Side-chain replacements in a nanobody against a GntR family regulator

The target, a GntR family transcriptional regulator from Actinomycetes: MPRPAIEPPTPTGSTGLRLAPLDTSVDSHLQIKEVVYRRLVRAIVELELEPGRQLRERQLAEQMGVSKTPIREAIVRLEKEGLVTVAPYRGAIVRGYSHSDIREIYELRELLEGFCARRAAMQINDSDETDLRANVRRSRALLDQGATDDIPGLFDEFDRILYRQAAGHRIGGLLVELDLHLERLGNLTVGVPGRLDASVRQHEEIVTAITKRDPGAAEAACREHIRSVFADLINALPEQLTRISPA

The starting nanobody, numbered sequentially like the target: QVQLVESGGGVVQAGGSLRLSCAASGSTEGIIIMAWYRQAPGNVRRLVAAIYRGGTITNYEDSVRGRFTISRDNAENTVSLQMNSLKPEDTAIYYCNVKIKIVRGFYSTDSWGQGTQVTVSS

The predicted pose of the binder on its target:
Amino acid sequence: MPRPAIEPPTPTGSTGLRLAPLDTSVDSHLQIKEVVYRRLVRAIVELELEPGRQLRERQLAEQMGVSKTPIREAIVRLEKEGLVTVAPYRGAIVRGYSHSDIREIYELRELLEGFCARRAAMQINDSDETDLRANVRRSRALLDQGATDDIPGLFDEFDRILYRQAAGHRIGGLLVELDLHLERLGNLTVGVPGRLDASVRQHEEIVTAITKRDPGAAEAACREHIRSVFADLINALPEQLTRISPA
Amino acid sequence: QVQLVESGGGVVQAGGSLRLSCAASGSTEGIIIMAWYRQAPGNVRRLVAAIYRGGTITNYEDSVRGRFTISRDNAENTVSLQMNSLKPEDTAIYYCNVKIKIVRGFYSTDSWGQGTQVTVSS
């Protein structure tokens, strides 16, 4: 990241208000802390730093070209967010998922996304409804053609349209946090035969209920879809993840 | 798109060893999992071993645990399967597989190699 040239502070001393200019090296440190933190979050989610990996502050500092202070501070934030555990004599370890963790994540997903589908059936605007219908039509067409490379992107788009239906600061915040875990779990699973076919069909069922303006049916279809995904996912995770000790 | 090329298959006596290799080319930046699957005649394709991007997480089918070792070289974008103490029931077509990360691809599709035959004689 390019930075403007830094000038040392010059006190003015001649006024009743004696505030020194901000030290731009302090501002640069704050930016570095955030950059380090975001990079580590991405590394954990994208499995550059795998579950069970010990985080060695000196090694990370060398690799990222920073001092140990921003690394240590980022690890504190990661621990607060449940992405690492700090153990006596072991330091910081990237946290994995137990079967119980994954079940709770998917129960939360089921509730929140079911609510989004219910809200969609009640009040989705014409543009978003058109986009959902086009999304499932394209997913079906690609599946029928055997041209499946783009289907996962269409599933991500589907979820984004649904998430917009839960407009609200608190629900939106929970959905962002949930999405981080869903991304990480997705990266941890091997492919499941038939999952694309099942998800296209299940998305069609959700959109049908939304188009009919049936909130109960939309919520129920979405929750059944999520339960179906969970059943497949739990059998596609590596054994090593279920053996990693969370805090 | 990712292209995968397997090598190293062949015929070997029971108790012998083979090393399979698979080179990935193309858009390899998003590869999260590299894996070997196998398909015996009349059966479905099943996971043999997988190794994750960070190199410390692996998964093995129970029947090969302790006999097969999966490894990957991220600089060369290759995955290898060292197969020791081979048995006749290991006879199958072995397929290289990669999974692309979901985050940036807007897709999580498997790419497959053409397969390489491994035959273990009694």

The site combines an acidic patch (Glu46, Glu48 and Glu50, around Leu47), the stretch from Gly186 to Val190, a helix bearing Pro152 and Asp156, and the segment from Pro238 to Gln240. The binder's CDR2 runs along the acidic patch and reaches Gln240, CDR1 lies against Leu47 and Val190, and CDR3 extends toward Pro152.

Nothing here is measured in a laboratory: every structure and outcome is a computer prediction. Each mutant is made from and compared with the reference, the best design so far.

1. Y52L in CDR2 with T109A in CDR3 probably makes no difference to binding. Leu52 keeps tyrosine's contact with the target's Leu47 but gives up Leu188 and Pro238, while Ala109 meets Pro152 instead of Asp149. New contacts elsewhere, including binder Arg104 against Asp159, may compensate. The starting design remains the reference.

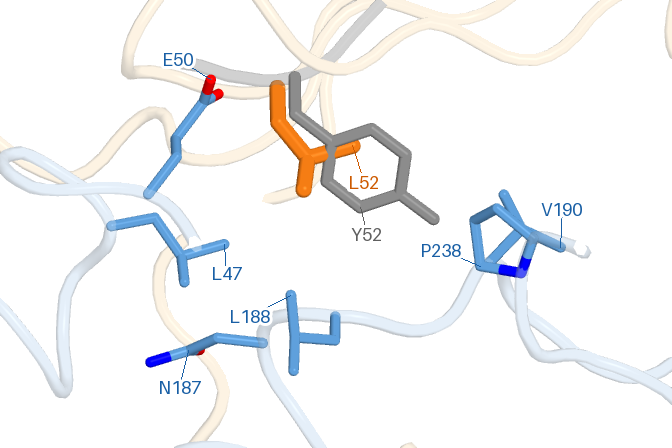
Y52L near target Leu47, Leu188 and Pro238, with the old side chain gray, the new one orange and target residues blue. The close-ups each come from a single predicted structure, whose polar contacts are dashed; only those that persist from model to model count as bonds in the text.

2. The mutant with I102V and D110H, both in CDR3, is predicted to bind more tightly than the reference. The shorter Val102 rests on the target's Glu183 and Asn187 instead of Gly186, preserving its backbone hydrogen bond to Asn187. His110 only grazes the target, but removing a negative charge may suit this acidic surface. Their contributions cannot be separated, and both enter the new reference.

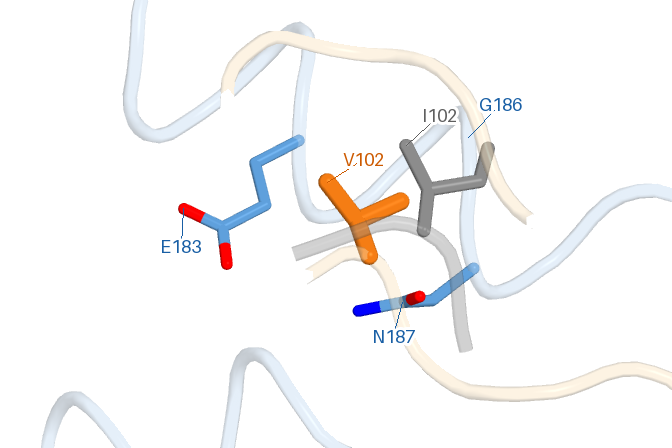
I102V beside target Glu183, Gly186 and Asn187.

3. Judged against the reference, A50V with G54T in CDR2 confers diminished predicted binding. Val50 loses alanine's faint contact with the target's Val190, Thr54 loses glycine's backbone hydrogen bond to Glu50, and the binder shifts. Glycine may permit a close approach that a branched side chain obstructs. Neither is kept.

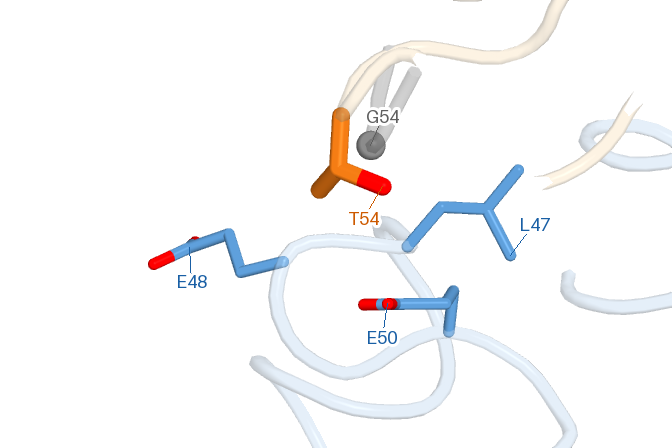
G54T beside target Leu47, Glu48 and Glu50.

4. With T58L in CDR2 and R104Y in CDR3, the mutant is a far worse binder in the model. Leu58 lies on the target's Pro238 and forfeits the backbone hydrogen bond to Gln240. Tyr104 spreads over Asp156, Asp159, Tyr163 and Asp179, but cannot form arginine's salt bridge to Asp156, and the pose moves. Such an acidic surface plausibly prefers a positive charge. Both are dropped.

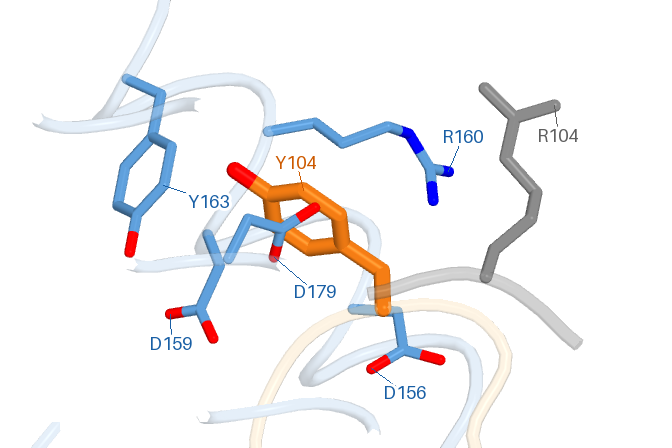
R104Y among target Asp156, Asp159, Tyr163 and Asp179.

5. Carrying R53Y in CDR2, the nanobody is probably a weaker binder than the reference. Arg53 hydrogen-bonds to the backbone of the target's Glu46 and lies along Glu48, whereas tyrosine only brushes Glu50. A long, positive side chain appears to fit these glutamates better than a neutral ring. Arginine stays.

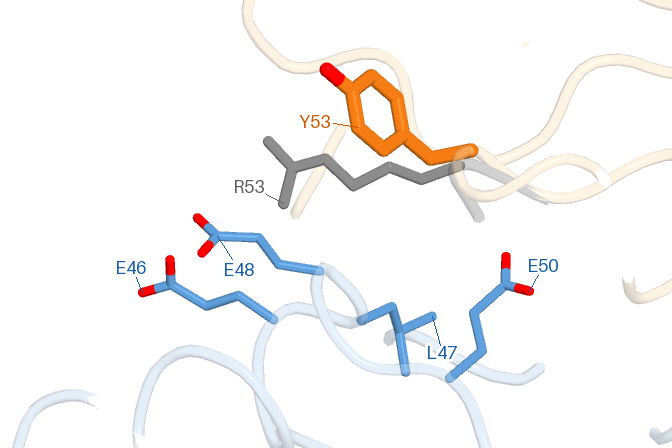
R53Y near target Glu46, Glu48 and Glu50.

6. K101R with V102I in CDR3 pushes predicted binding downward. Arg101 reproduces lysine's salt bridge to the target's Glu46, but the restored Ile102 loses valine's packing and backbone bond at Asn187. Isoleucine makes that bond in the starting design, so its extra bulk alone is an incomplete explanation. The reference stands.

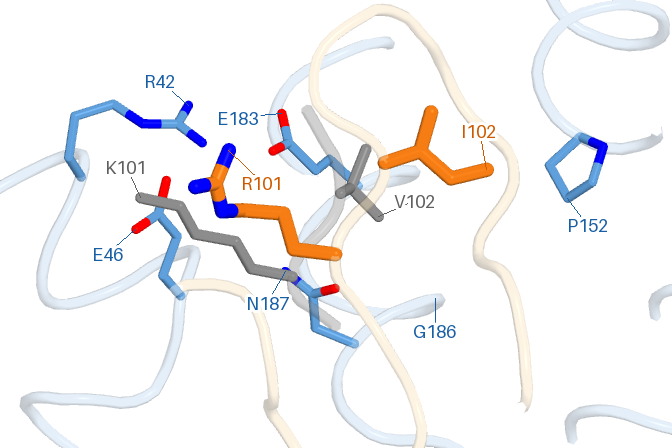
K101R and V102I with target Glu46, Glu183 and Asn187.

7. R53W with T56S in CDR2 probably impairs binding. Trp53 still covers the target's Glu48 but lacks the hydrogen bond to Glu46. Ser56 retains its side-chain bond to Glu50 while losing the backbone one. The result fits a preference for arginine at binder position 53, although serine may share the cost. Neither is retained.

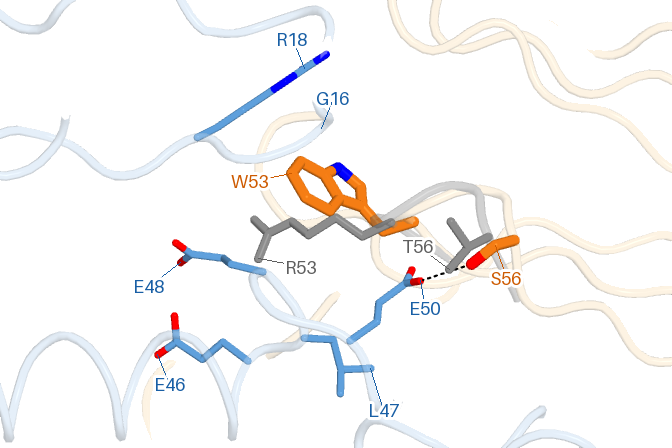
R53W and T56S near target Glu46, Glu48 and Glu50.

8. The mutant with I57T in CDR2 and S108G in CDR3 is expected to bind about as tightly as the reference. Ile57 nestles among the target's Glu50, Pro51, Pro238 and Gln240. Threonine instead hydrogen-bonds to Glu50 and touches Leu241, perhaps an even exchange of packing for polar bonds. Binder position 108 is marginal to the interface either way. The reference is unchanged.

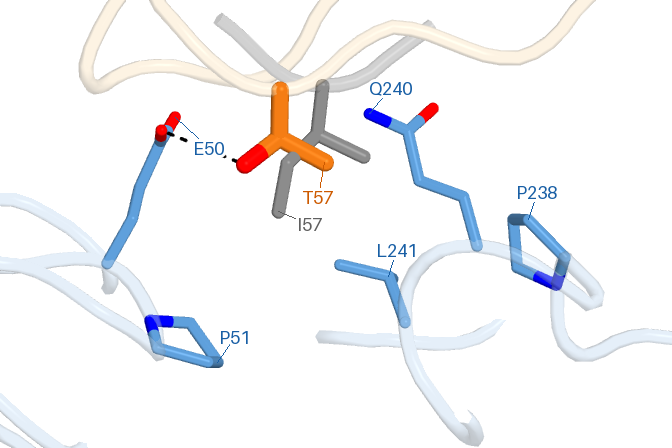
I57T among target Glu50, Pro51, Pro238, Gln240 and Leu241.

9. Against the reference, G55N with I57S in CDR2 confers greatly diminished predicted binding. The model cannot place this mutant with confidence, so its contacts are unknown. Gly55 normally offers a backbone hydrogen bond to the target's Glu50, and Ile57 packs alongside. Constraining the glycine turn while shrinking its hydrophobic neighbor may unsettle the loop. Both are discarded.

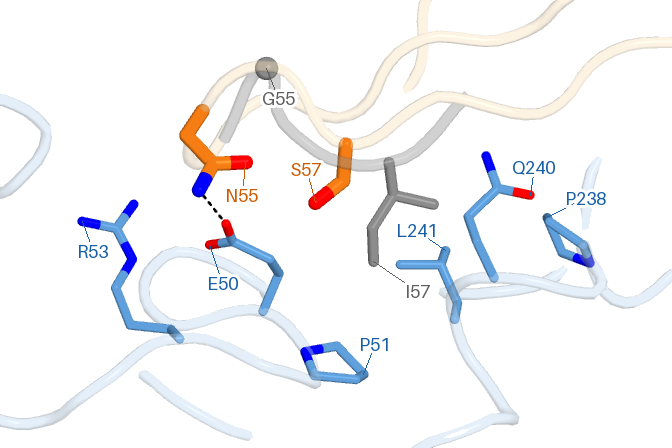
G55N and I57S near target Glu50, Pro51 and Pro238.

10. With I33E in CDR1 and I57T in CDR2, the mutant is a worse binder in the model. Glu33 trades hydrophobic contact with the target's Val190 for a salt bridge to Arg243, Thr57 again bonds to Glu50, and the binder repositions. Since I57T is tolerated in mutant 8, suspicion falls mainly on the added negative charge. Neither is carried forward.

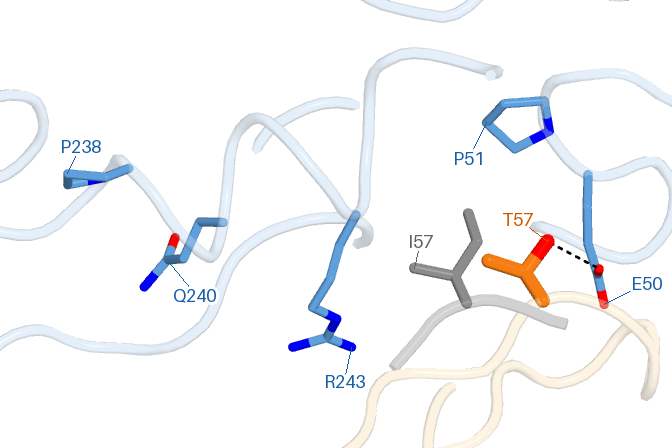
I57T near target Glu50, Pro238 and Arg243.

11. Carrying Y52R in CDR2 and Y107H in CDR3, the nanobody is probably a stronger binder. Arg52 preserves contact with the target's Leu47 and the hydrogen bond to the Leu188 backbone, while adding positive charge near the acidic patch. His107 gives up tyrosine's bonds to the target's Arg109 and Asp159 and settles against Gly153 and Asp156. Binder Gly54 also gains a backbone bond with Leu47. Either replacement could be responsible, and both join the reference.

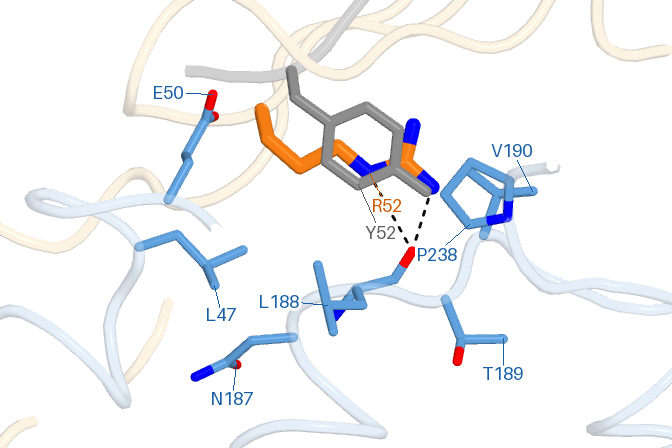
Y52R beside target Leu47, Leu188 and Pro238.

12. I100L in CDR3 moves predicted binding upward. Neither side chain holds a steady contact with the target, so the effect is presumably indirect, perhaps through the shape of the loop. Elsewhere, binder Ile33 regains Val190, Thr58 bonds to Gln240 through its backbone, and Val102 meets Gly186. This mutant becomes the reference.

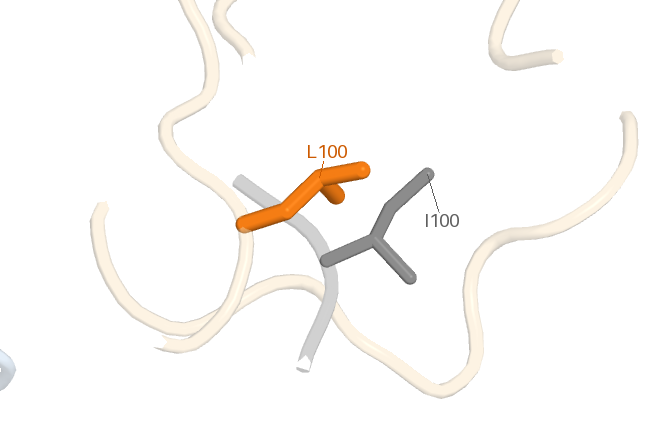
I100L, with no target residue close enough to be drawn.

13. G54S with I57T in CDR2 probably impairs binding severely. Ser54 loses glycine's backbone bonds to the target's Leu47 and Glu50, and Thr57 merely skims Gln240. As the pose shifts, binder Arg53 loses its salt bridge to Glu46. Together with mutant 3, this suggests little room for a side chain at position 54, though neither mutant tests that alone. Both are dropped.

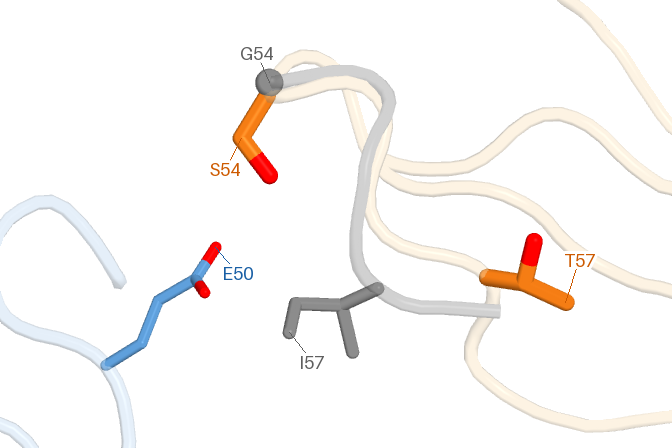
I57T and G54S near target Glu50, with the old binder laid onto the new pose.

14. The mutant with R52Y in CDR2 and T109R in CDR3 is predicted to bind less tightly than the reference. Tyr52 keeps arginine's contacts and adds packing on the target's Leu188, while binder Arg109 engages Asp149 and forms a salt bridge to Asp150. These gains do not explain the decline, which may reflect lost charge at position 52 or the loss of contacts from binder Thr56 to Gln240 and Asn59 to Pro238. The reference holds.

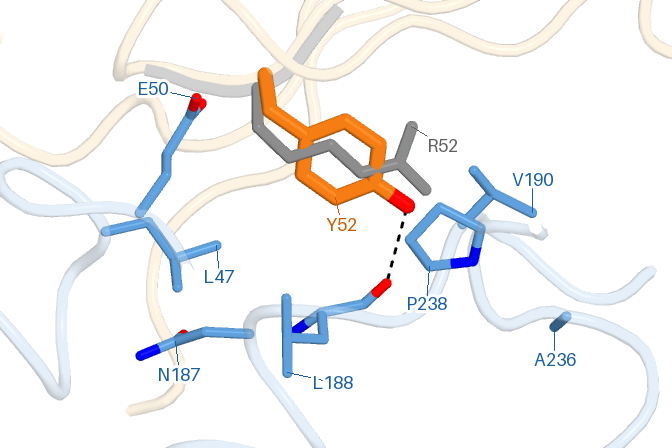
R52Y beside target Leu47, Leu188 and Pro238.

15. Judged against the reference, R52Y in CDR2 with H107Y in CDR3 confers much weaker predicted binding. In the reference, His107 sits among the target's Pro152, Phe155, Arg195 and Leu196. Tyrosine leaves the latter two for Asp156, Asp159 and the target's Arg109, and binder Thr56 and Thr58 lose hydrogen bonds to Gln240. The larger drop than in mutant 14 hints that histidine matters too. Neither reversion is kept.

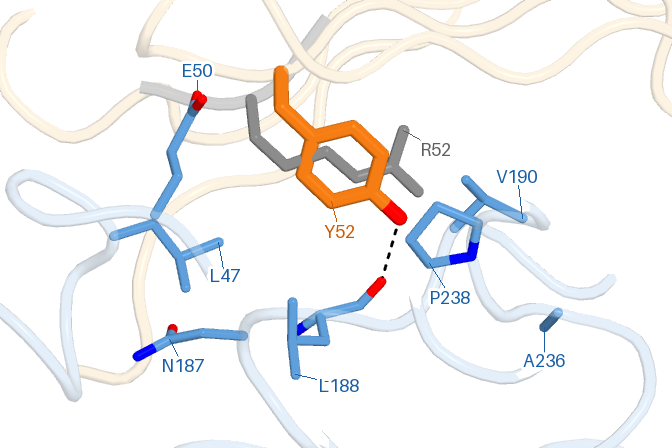
R52Y near target Leu47, Leu188 and Pro238.

The best design is mutant 12, which carries Y52R, I100L, I102V, Y107H and D110H. It has a confidently modeled interface and is predicted to bind far better than the starting nanobody.

Its sequence: QVQLVESGGGVVQAGGSLRLSCAASGSTEGIIIMAWYRQAPGNVRRLVAAIRRGGTITNYEDSVRGRFTISRDNAENTVSLQMNSLKPEDTAIYYCNVKLKVVRGFHSTHSWGQGTQVTVSS

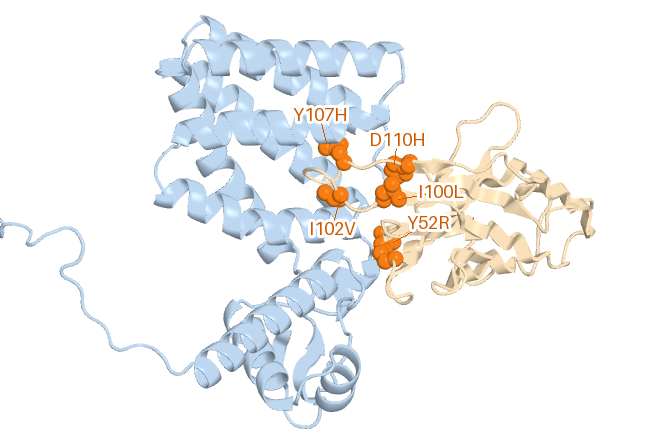
The final complex, with the target pale blue, the binder pale orange and the side chains that differ from the start as orange spheres.

The predictions favor a binder whose CDR2 backbone lies close against the target's Leu47 and Glu50. That means glycines at binder positions 54 and 55, followed by Thr56 and Thr58 bonding to Glu50 and Gln240. Isoleucine suits position 57, where threonine is tolerated in only one pairing.

They also favor well-placed positive charge: binder Arg52, Arg53 and Lys101 around the glutamate patch, and Arg104 facing Asp156, Asp159 and Asp179. Hydrophobic and ring side chains complete the interface, with Ile33 on Val190, Val102 on Asn187, Phe106 against Val229 and Leu233, and His107 beside Phe155 and Leu196. Leu100 seems to help indirectly. Most of these preferences are inferred from paired replacements, and Phe106 is untested.

The predictions argue against side chains at the CDR2 glycines, aromatic rings in place of the arginines, and negative charge at position 33. A new salt bridge is not enough in itself, since mutants that gain one can still fall in predicted binding as established contacts loosen.